User: What surface does this nanobody cover on its target, bacterial phosphoribosylformylglycinamidine synthase 2?

Target: MKNDYSIGLTKISVPPTLLYSVIGKIRDVRKAVTMDAKRPKDLVYILGETRDELGGSEWFAQNGSVGSKVPQVNAKKAMKLYRALHRAITAGLVASCHDCSDGGLGVALAETAFAGGLGMHVDLKDVPYRGKKRNDYIMFSETASRFVVTIHPGNQRRFEKAMTGNVFAEIGFVSADGWFEVTGINGRLIVKDKINQLKEAWQKPLNF

Starting nanobody: EVQLVESGGGLVQAGGSLRLSCVASGIDIKYNWMAWYRQPPGNERDWVATIKPLGPSYADSVKGRFTVSRDNAKNTLYLQMNSLEPEDTATYYCWDFFNKIWGQGTLVTVSS

This is the structural model for those sequences.
Amino acid sequence: MKNDYSIGLTKISVPPTLLYSVIGKIRDVRKAVTMDAKRPKDLVYILGETRDELGGSEWFAQNGSVGSKVPQVNAKKAMKLYRALHRAITAGLVASCHDCSDGGLGVALAETAFAGGLGMHVDLKDVPYRGKKRNDYIMFSETASRFVVTIHPGNQRRFEKAMTGNVFAEIGFVSADGWFEVTGINGRLIVKDKINQLKEAWQKPLNF
Amino acid sequence: EVQLVESGGGLVQAGGSLRLSCVASGIDIKYNWMAWYRQPPGNERDWVATIKPLGPSYADSVKGRFTVSRDNAKNTLYLQMNSLEPEDTATYYCWDFFNKIWGQGTLVTVSS
């Protein structure tokens, strides 16, 4: 049953070229210093609720979604999340942390994985989501004030307690095999790529 | 070497119950994402349930009827299946997401 469910980027709802271009465009040349996945079996969390806030990003123009909702910020909810996350980090409960920015959850997950040189498995059914439930919306919505964090398994209970009152979910785990995999909302694998291939796409803007 | 061996399948009447077991060897499954899938005759393998370290999730078709659990002392994953329907007839497989290994499967037949 191996490889029969290997779905390259060209077989999913997100075009491979668009995914690679988004990763390349948001690369900060000064490198995020704490975002890298640390070790296999660490748990992957999303913090914050994802909504169908696609905005005017050119990225969704290929799917006919141009001109949908613009991302919005609820300052009170955002500050509540930031404070809880800051306390969790200060308490040593968080192994890595990466904010979701341009390119949404999908790019943040990929960057977390390849910065650590480790694979990852993510299940989109677990993502807290408000709006029309589609794989591409969940992966690439640019809803503000969200984070991808990784947690050593022994810290899970303390971390979830620290996040009480905020929207969060365990959505995946860090793997040892160098594959970045995403299972979609219907239970089918929609992304399977090697971390090296994703990293190469990320580095293209640096090699002009 | 990691092995997953399912057992507990059999013939059961509609409305009945059955408990499947998946015994793991060569790994400790305590912190792994583990799942049950099923393959109805002549069809593709469908997701049934996933268990994560702190909790489970279920396909809509089995919510409220099936319960996944694990016993860390026995290194064993369970699927308790209640209120069985003929549509639950399938070969049931255990899956370890981390090691990417399937069990051999155990057949469940639900007669009307």

Model: It covers a patch of strands bordered by helices and loops, where the target's Ile171, Gly172 and Phe173 lie among charged residues such as Lys41, Asp126 and Glu170. Numbering is sequential along each chain and follows no antibody scheme. Edited residues are always the binder's, and their contacts are the target's. All structures and binding effects here are computed and would need experiments to confirm them.

User: In CDR1, Trp33 lies against Asp123 and the stretch from Glu170 to Phe173, hydrogen bonding to Glu170. Would you keep or drop a variant changing tryptophan 33 to leucine?

Model: Drop it; predicted binding suffers badly, and no reliable pose emerges. Leucine probably cannot replace the broad ring, and its side chain offers no hydrogen bond.

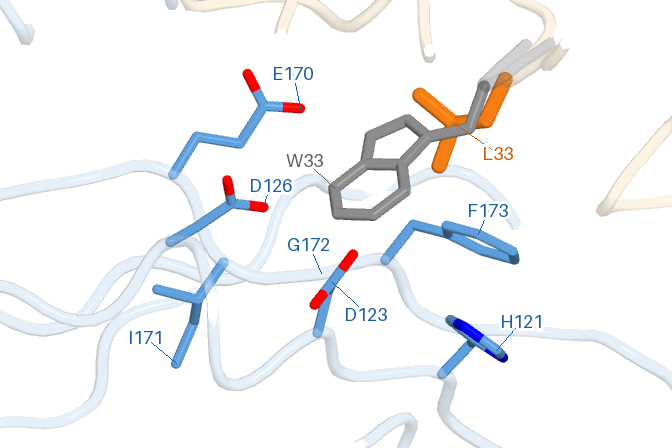
Tryptophan 33 to leucine, overlaid on the starting pose near Glu170 and Phe173, with the old side chain gray, the new one orange and target residues blue. These views use one predicted model apiece and draw its polar contacts as dashes; the text counts only contacts that most of the models share.

User: In CDR2, Leu54 rests on the helical Gln156 and Arg157. What happens to binding with leucine 54 to phenylalanine?

Model: It is predicted to stay put. The ring contacts Asp126 and Glu170 instead. Binder Lys52 gains a salt bridge to Asp123, but Trp33 loses Glu170, so the changes may cancel.

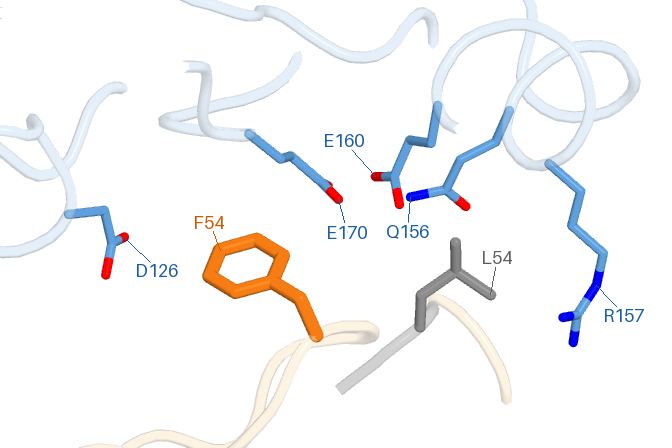
Leucine 54 to phenylalanine, with Asp126, Gln156, Arg157 and Glu170.

User: Besides the Trp33 contacts, Lys52 forms a salt bridge with Asp126, and Pro53 grazes Gln156 and Glu170. Where does a variant with tryptophan 33 to valine, lysine 52 to histidine and proline 53 to glutamate stand?

Model: Far behind the starting design in the predictions, with no dependable pose. Losing the ring could be enough, though removing a positive charge and adding a negative one near target acids may also hurt.

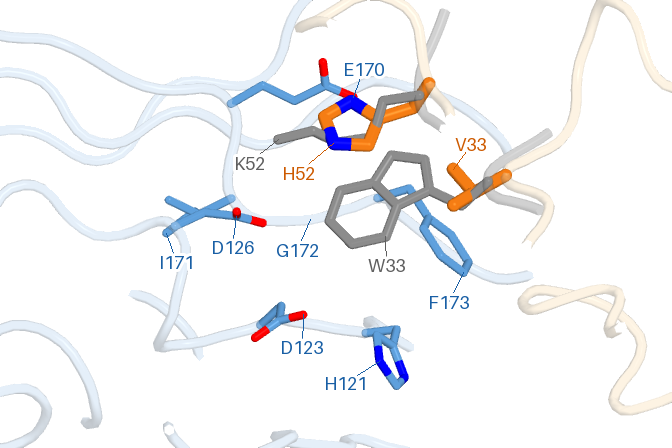
Tryptophan 33 to valine and lysine 52 to histidine, overlaid on the starting pose near Asp126 and Glu170.

User: In CDR3, Phe98 contacts Pro40, Lys41, Phe173 and Ser175, while Lys100 pairs with Asp177 and Glu181. What would you expect from phenylalanine 98 to proline with lysine 100 to phenylalanine?

Model: Much weaker predicted binding, and the placement becomes uncertain. Aromatic packing and the charge pairs are removed together, so either loss could be responsible.

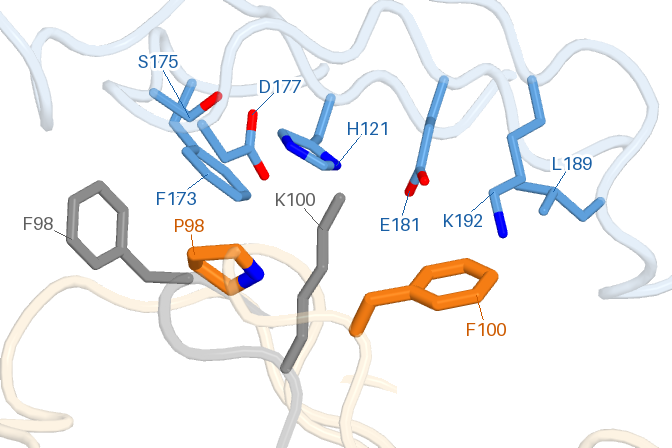
Phenylalanine 98 to proline and lysine 100 to phenylalanine, with Phe173, Asp177 and Glu181.

User: Pro53 only brushes Gln156 and Glu170. Is proline 53 to arginine better, worse or a tie?

Model: Better, as modelled, and it becomes the current lead. Arg53 settles against Gln156, suggesting that a longer, polar side chain reaches a helix surface that proline hardly uses.

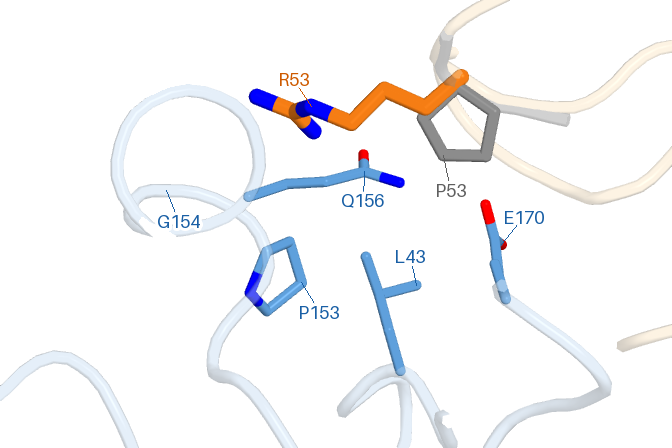
Proline 53 to arginine, with Pro153, Gln156 and Glu170.

User: Asn32 in CDR1 hydrogen bonds to Lys41. Would you keep asparagine 32 to methionine?

Model: Either way; predicted binding hardly shifts, so the lead stays. Met32 finds no stable partner, while binder Ser57 picks up Lys125. The lost hydrogen bond seems to be worth little.

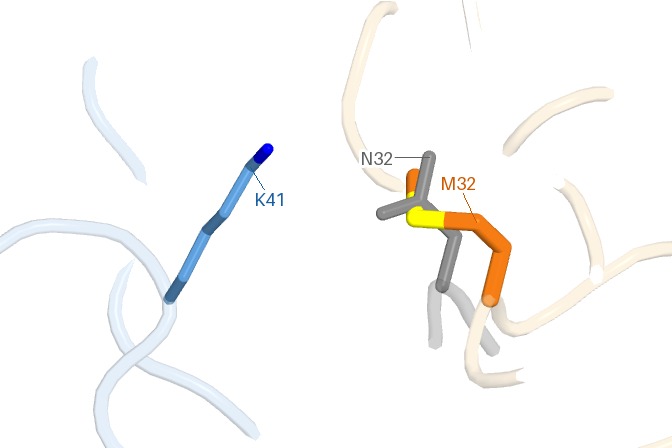
Asparagine 32 to methionine, with Lys41.

User: Pro56 has no lasting target contact, and Phe97 in CDR3 sits on His121 and Phe173. What happens with proline 56 to alanine plus phenylalanine 97 to leucine?

Model: Predicted binding goes up, and both edits enter the current lead. Leu97 keeps the same partners and Ala56 gains none, so the contacts do not explain the improvement or show which edit supplies it.

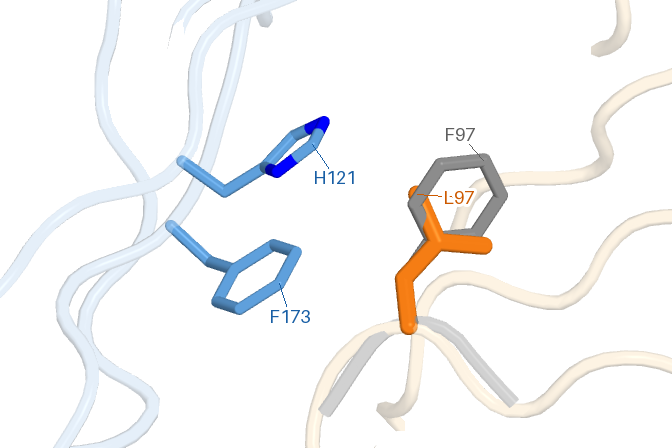
Phenylalanine 97 to leucine, with His121 and Phe173.

User: Thr50 makes no regular contact, and Ser57 skims Lys125 and Asp126. Where do threonine 50 to isoleucine and serine 57 to lysine leave the design?

Model: Behind the current lead, by prediction. Ile50 stays off the target and Lys57 forms a salt bridge with Asp126, but binder Trp47 loses Gly187 and Leu97 loses His121. The pair may shift the binder enough to outweigh the new bridge.

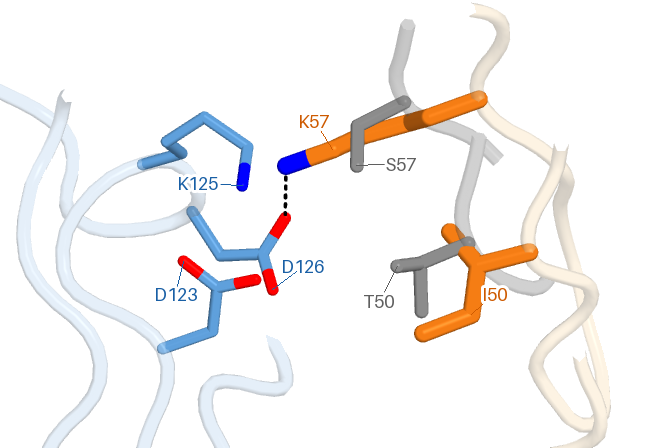
Serine 57 to lysine and threonine 50 to isoleucine, with Asp123, Lys125 and Asp126.

User: Lys52 engages Asp126 and Glu170, Arg53 meets Pro153 and hydrogen bonds to Gln156, and Phe98 touches Pro40, Lys41 and Phe173. What would you expect from lysine 52 to arginine, arginine 53 to proline and phenylalanine 98 to tyrosine?

Model: Probably no change in binding, and the lead stands. Arg52 preserves the Asp126 bridge but lacks the hydrogen bond to Glu170's backbone. Pro53 touches Leu43, Tyr98 trades Pro40 for Ser175, and binder Ser57 bonds to Asp126. Gains elsewhere may offset giving up Arg53.

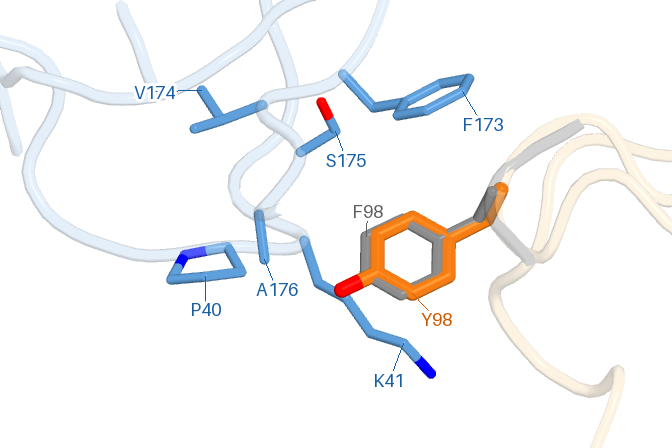
Phenylalanine 98 to tyrosine, with Pro40, Lys41, Phe173 and Ser175.

User: Asn32 bonds to Lys41, Phe98 covers Pro40, Lys41 and Phe173, and Asn99 has no steady partner. How would you tag asparagine 32 to aspartate, phenylalanine 98 to tryptophan and asparagine 99 to tyrosine?

Model: Better in the predictions, so all three join the current lead. Asp32 forms a salt bridge with Lys41, Trp98 adds Ser175, and Tyr99 remains unengaged. The binder's framework Tyr37 also bonds to the Gly187 backbone. Charge pairing and a broader ring are plausible reasons, but neither is isolated.

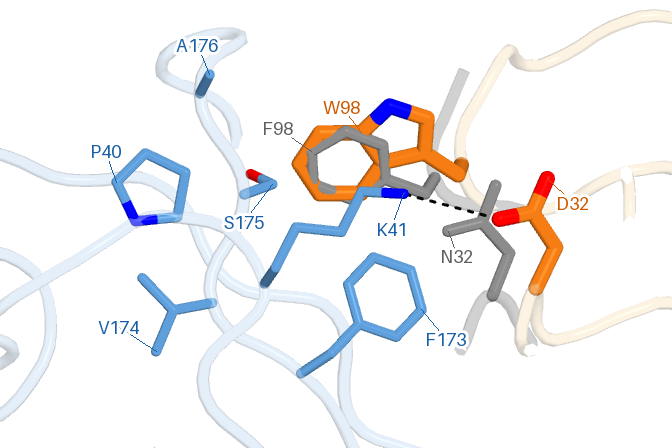
Phenylalanine 98 to tryptophan and asparagine 32 to aspartate, with Pro40, Lys41, Phe173 and Ser175.

User: Trp33 spans Asp123 and Glu170 through Phe173, Leu97 meets His121 and Phe173, and Lys100 bridges Asp177 and Glu181. Keep or drop tryptophan 33 to glutamine, leucine 97 to lysine and lysine 100 to alanine?

Model: Drop them; computed binding falls steeply, with no convincing pose. The variant removes the ring, introduces charge at a packing site and deletes the partner of two acids. Any of these could contribute.

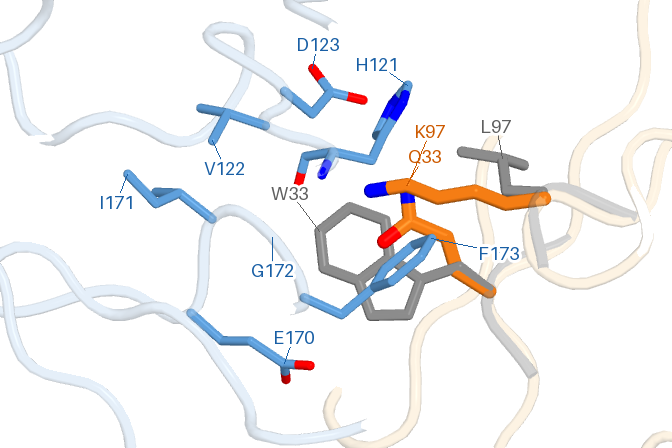
Tryptophan 33 to glutamine and leucine 97 to lysine, overlaid on the lead's pose near His121, Glu170 and Phe173.

User: Arg53 now lies against Leu43, Pro153 and Gln156, with a hydrogen bond to Gln156. What happens with arginine 53 to histidine?

Model: Binding likely goes up, making this the current lead. His53 retains those contacts, and its backbone adds a hydrogen bond to Glu170. A compact polar ring may let the loop sit closer while still satisfying Gln156.

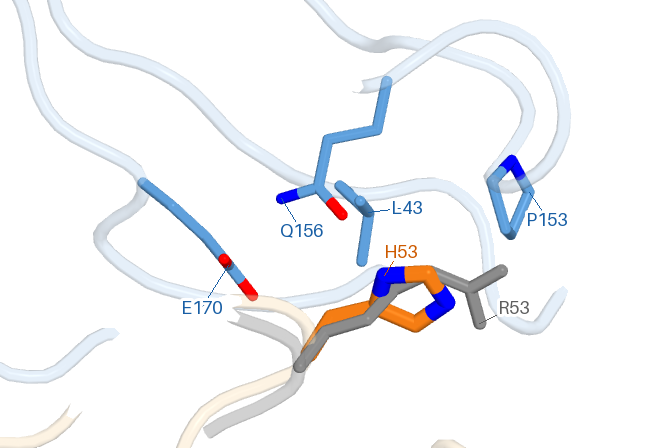
Arginine 53 to histidine, with Leu43, Pro153, Gln156 and Glu170.

User: Trp33 still covers Asp123 and Glu170 through Phe173, Ser57 grazes Lys125 and Asp126, and Leu97 touches His121 and Phe173. Where does a variant with tryptophan 33 to tyrosine, serine 57 to lysine and leucine 97 to proline stand?

Model: Far behind the current lead, as computed. Tyr33 hydrogen bonds to Glu170 and the Gly172 backbone but loses Asp123 and Ile171. Lys57 rests on Asp126, and Pro97 keeps only Phe173. The backbones of binder His53 and Leu54 also release Glu170. The smaller ring may seat the binder less well, though three edits blur the cause.

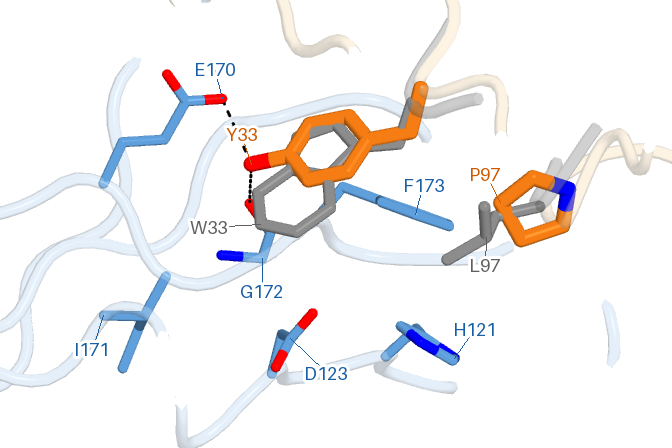
Tryptophan 33 to tyrosine and leucine 97 to proline, with His121, Glu170, Gly172 and Phe173.

User: Leu54 contacts Gln156 and bonds to Glu170 through its backbone, while Trp98 covers Pro40, Lys41, Phe173 and Ser175. What would you expect from leucine 54 to arginine with tryptophan 98 to tyrosine?

Model: A large drop in predicted binding. Both positions keep their partners, Arg54 adds a salt bridge to Glu160, and binder Tyr99 reaches Lys41. However, framework Tyr37 loses Gly187, and framework Glu44 and Asp46 lose their salt bridges to Arg188. The binder may tilt away from that target loop.

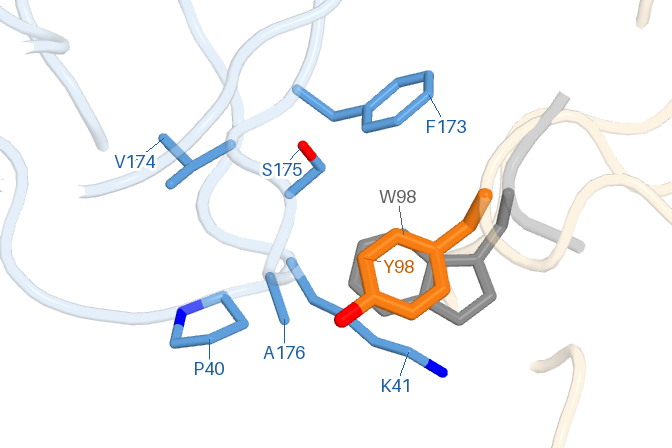
Tryptophan 98 to tyrosine, with Pro40, Lys41, Phe173 and Ser175.

User: His53 touches Leu43 and Pro153 and bonds to Gln156 and Glu170, whereas Ala59 has no consistent contact. How would you tag histidine 53 to phenylalanine with alanine 59 to tryptophan?

Model: Worse, by prediction. Phe53 abandons those partners for Arg157, Trp59 meets Asn186, and binder Leu54 loses its backbone bond to Glu170. Phenylalanine's inability to hydrogen bond with Gln156 may matter, as may the added bulk at position 59.

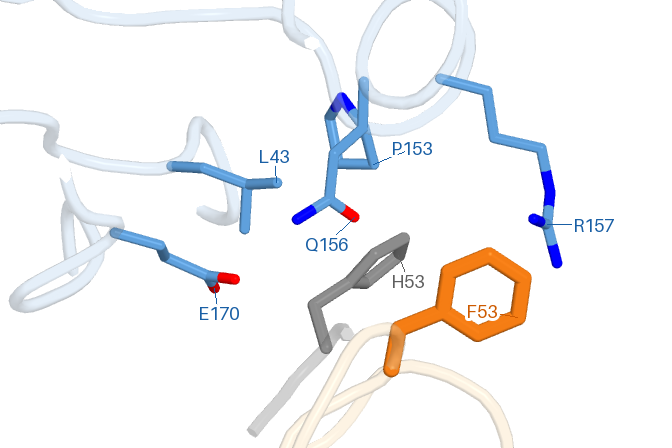
Histidine 53 to phenylalanine, with Leu43, Pro153, Gln156, Arg157 and Glu170.

User: Leu97 rests on His121 and Phe173. Would you keep leucine 97 to proline on its own?

Model: Either way; modelled binding is about the same, and the lead retains leucine. Pro97 holds only Phe173, so the His121 contact seems dispensable. This points toward the edits at 33 and 57 for the earlier drop involving Pro97.

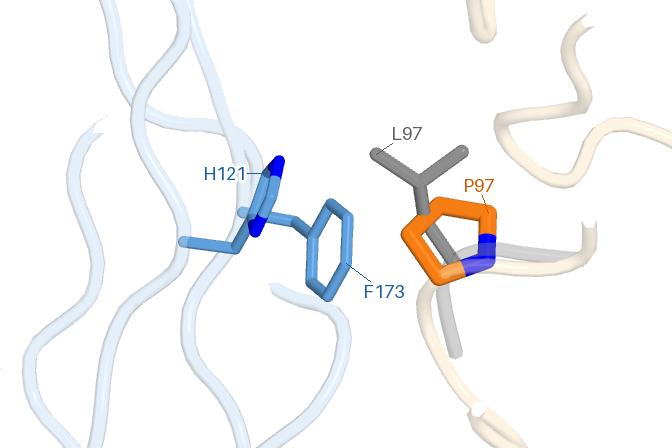
Leucine 97 to proline, with His121 and Phe173.

User: With His53 beside it, Leu54 touches Gln156 and makes a backbone bond to Glu170. What happens with leucine 54 to phenylalanine in this setting?

Model: Binding likely stays put, so the lead is unchanged. Phe54 keeps both contacts, and binder Asp60 gains a salt bridge to Lys125. Either hydrophobic side chain seems adequate here.

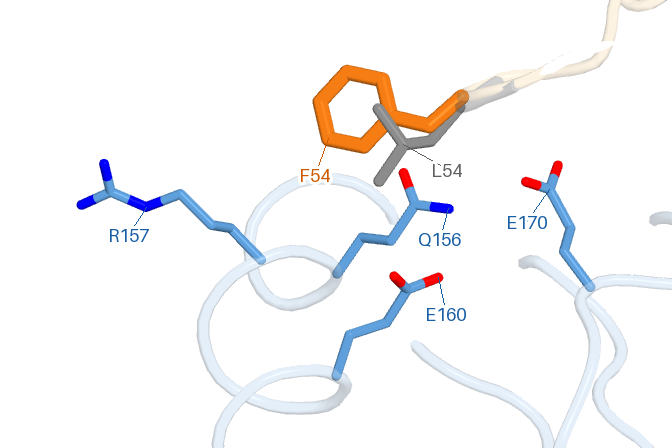
Leucine 54 to phenylalanine, with Gln156, Arg157 and Glu170.

User: Trp33 lies across Asp123 and Glu170 through Phe173, His53 engages Leu43, Pro153, Gln156 and Glu170, and Ser57 brushes Lys125 and Asp126. Where do tryptophan 33 to proline, histidine 53 to tryptophan and serine 57 to histidine leave things?

Model: Far behind the current lead in predicted binding, without a trustworthy pose. Removing Trp33 is the likeliest cause, since leucine there is enough for a similar result, but Trp53 may also crowd the helix.

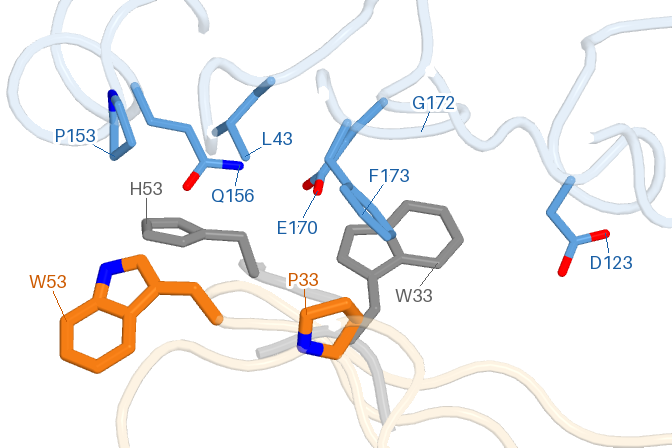
Tryptophan 33 to proline and histidine 53 to tryptophan, overlaid with Gln156, Glu170 and Phe173.

User: Which design comes out best overall?

Model: The lead carrying Asp32, His53, Ala56, Leu97, Trp98 and Tyr99. It is predicted to bind far better than the start, with a confidently modelled interface.

Final nanobody: EVQLVESGGGLVQAGGSLRLSCVASGIDIKYDWMAWYRQPPGNERDWVATIKHLGASYADSVKGRFTVSRDNAKNTLYLQMNSLEPEDTATYYCWDLWYKIWGQGTLVTVSS

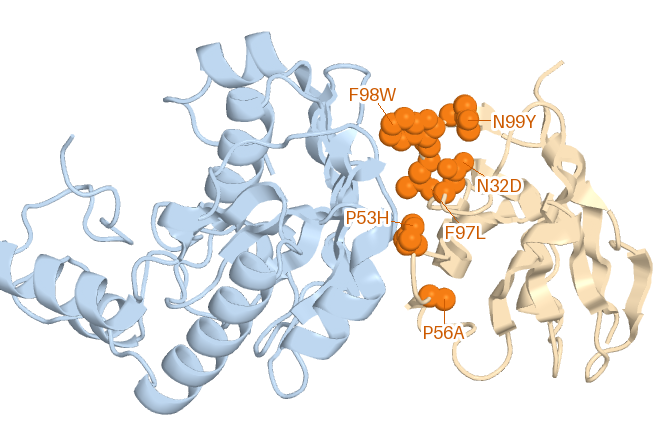
The whole final complex, with the target pale blue, the binder pale orange and side chains that differ from the start as orange spheres.

User: What does this target want from a binder?

Model: Above all, the predictions favor tryptophan at binder position 33, spread over the target's Glu170 to Phe173 strand and hydrogen bonded to Glu170. Every variant replacing it fares far worse. At 53 they favor histidine, bonding to Gln156 while the loop's backbone holds Glu170. Leucine or phenylalanine serves at 54. Around the target's Phe173, the best design places a nonpolar residue at 97 and a broad aromatic at 98.

At the edges, it matches charges: binder Asp32 with Lys41, Lys52 with Asp126, Lys100 with Asp177 and Glu181, and framework Glu44 and Asp46 with Arg188. These pairs are not individually shown to be essential.

The predictions argue against shrinking Trp33, stripping the ring at 98 together with the charge at 100, or adding salt bridges at the expense of existing contacts. Variants carrying Lys57 or Arg54 all fall behind, though always alongside other edits.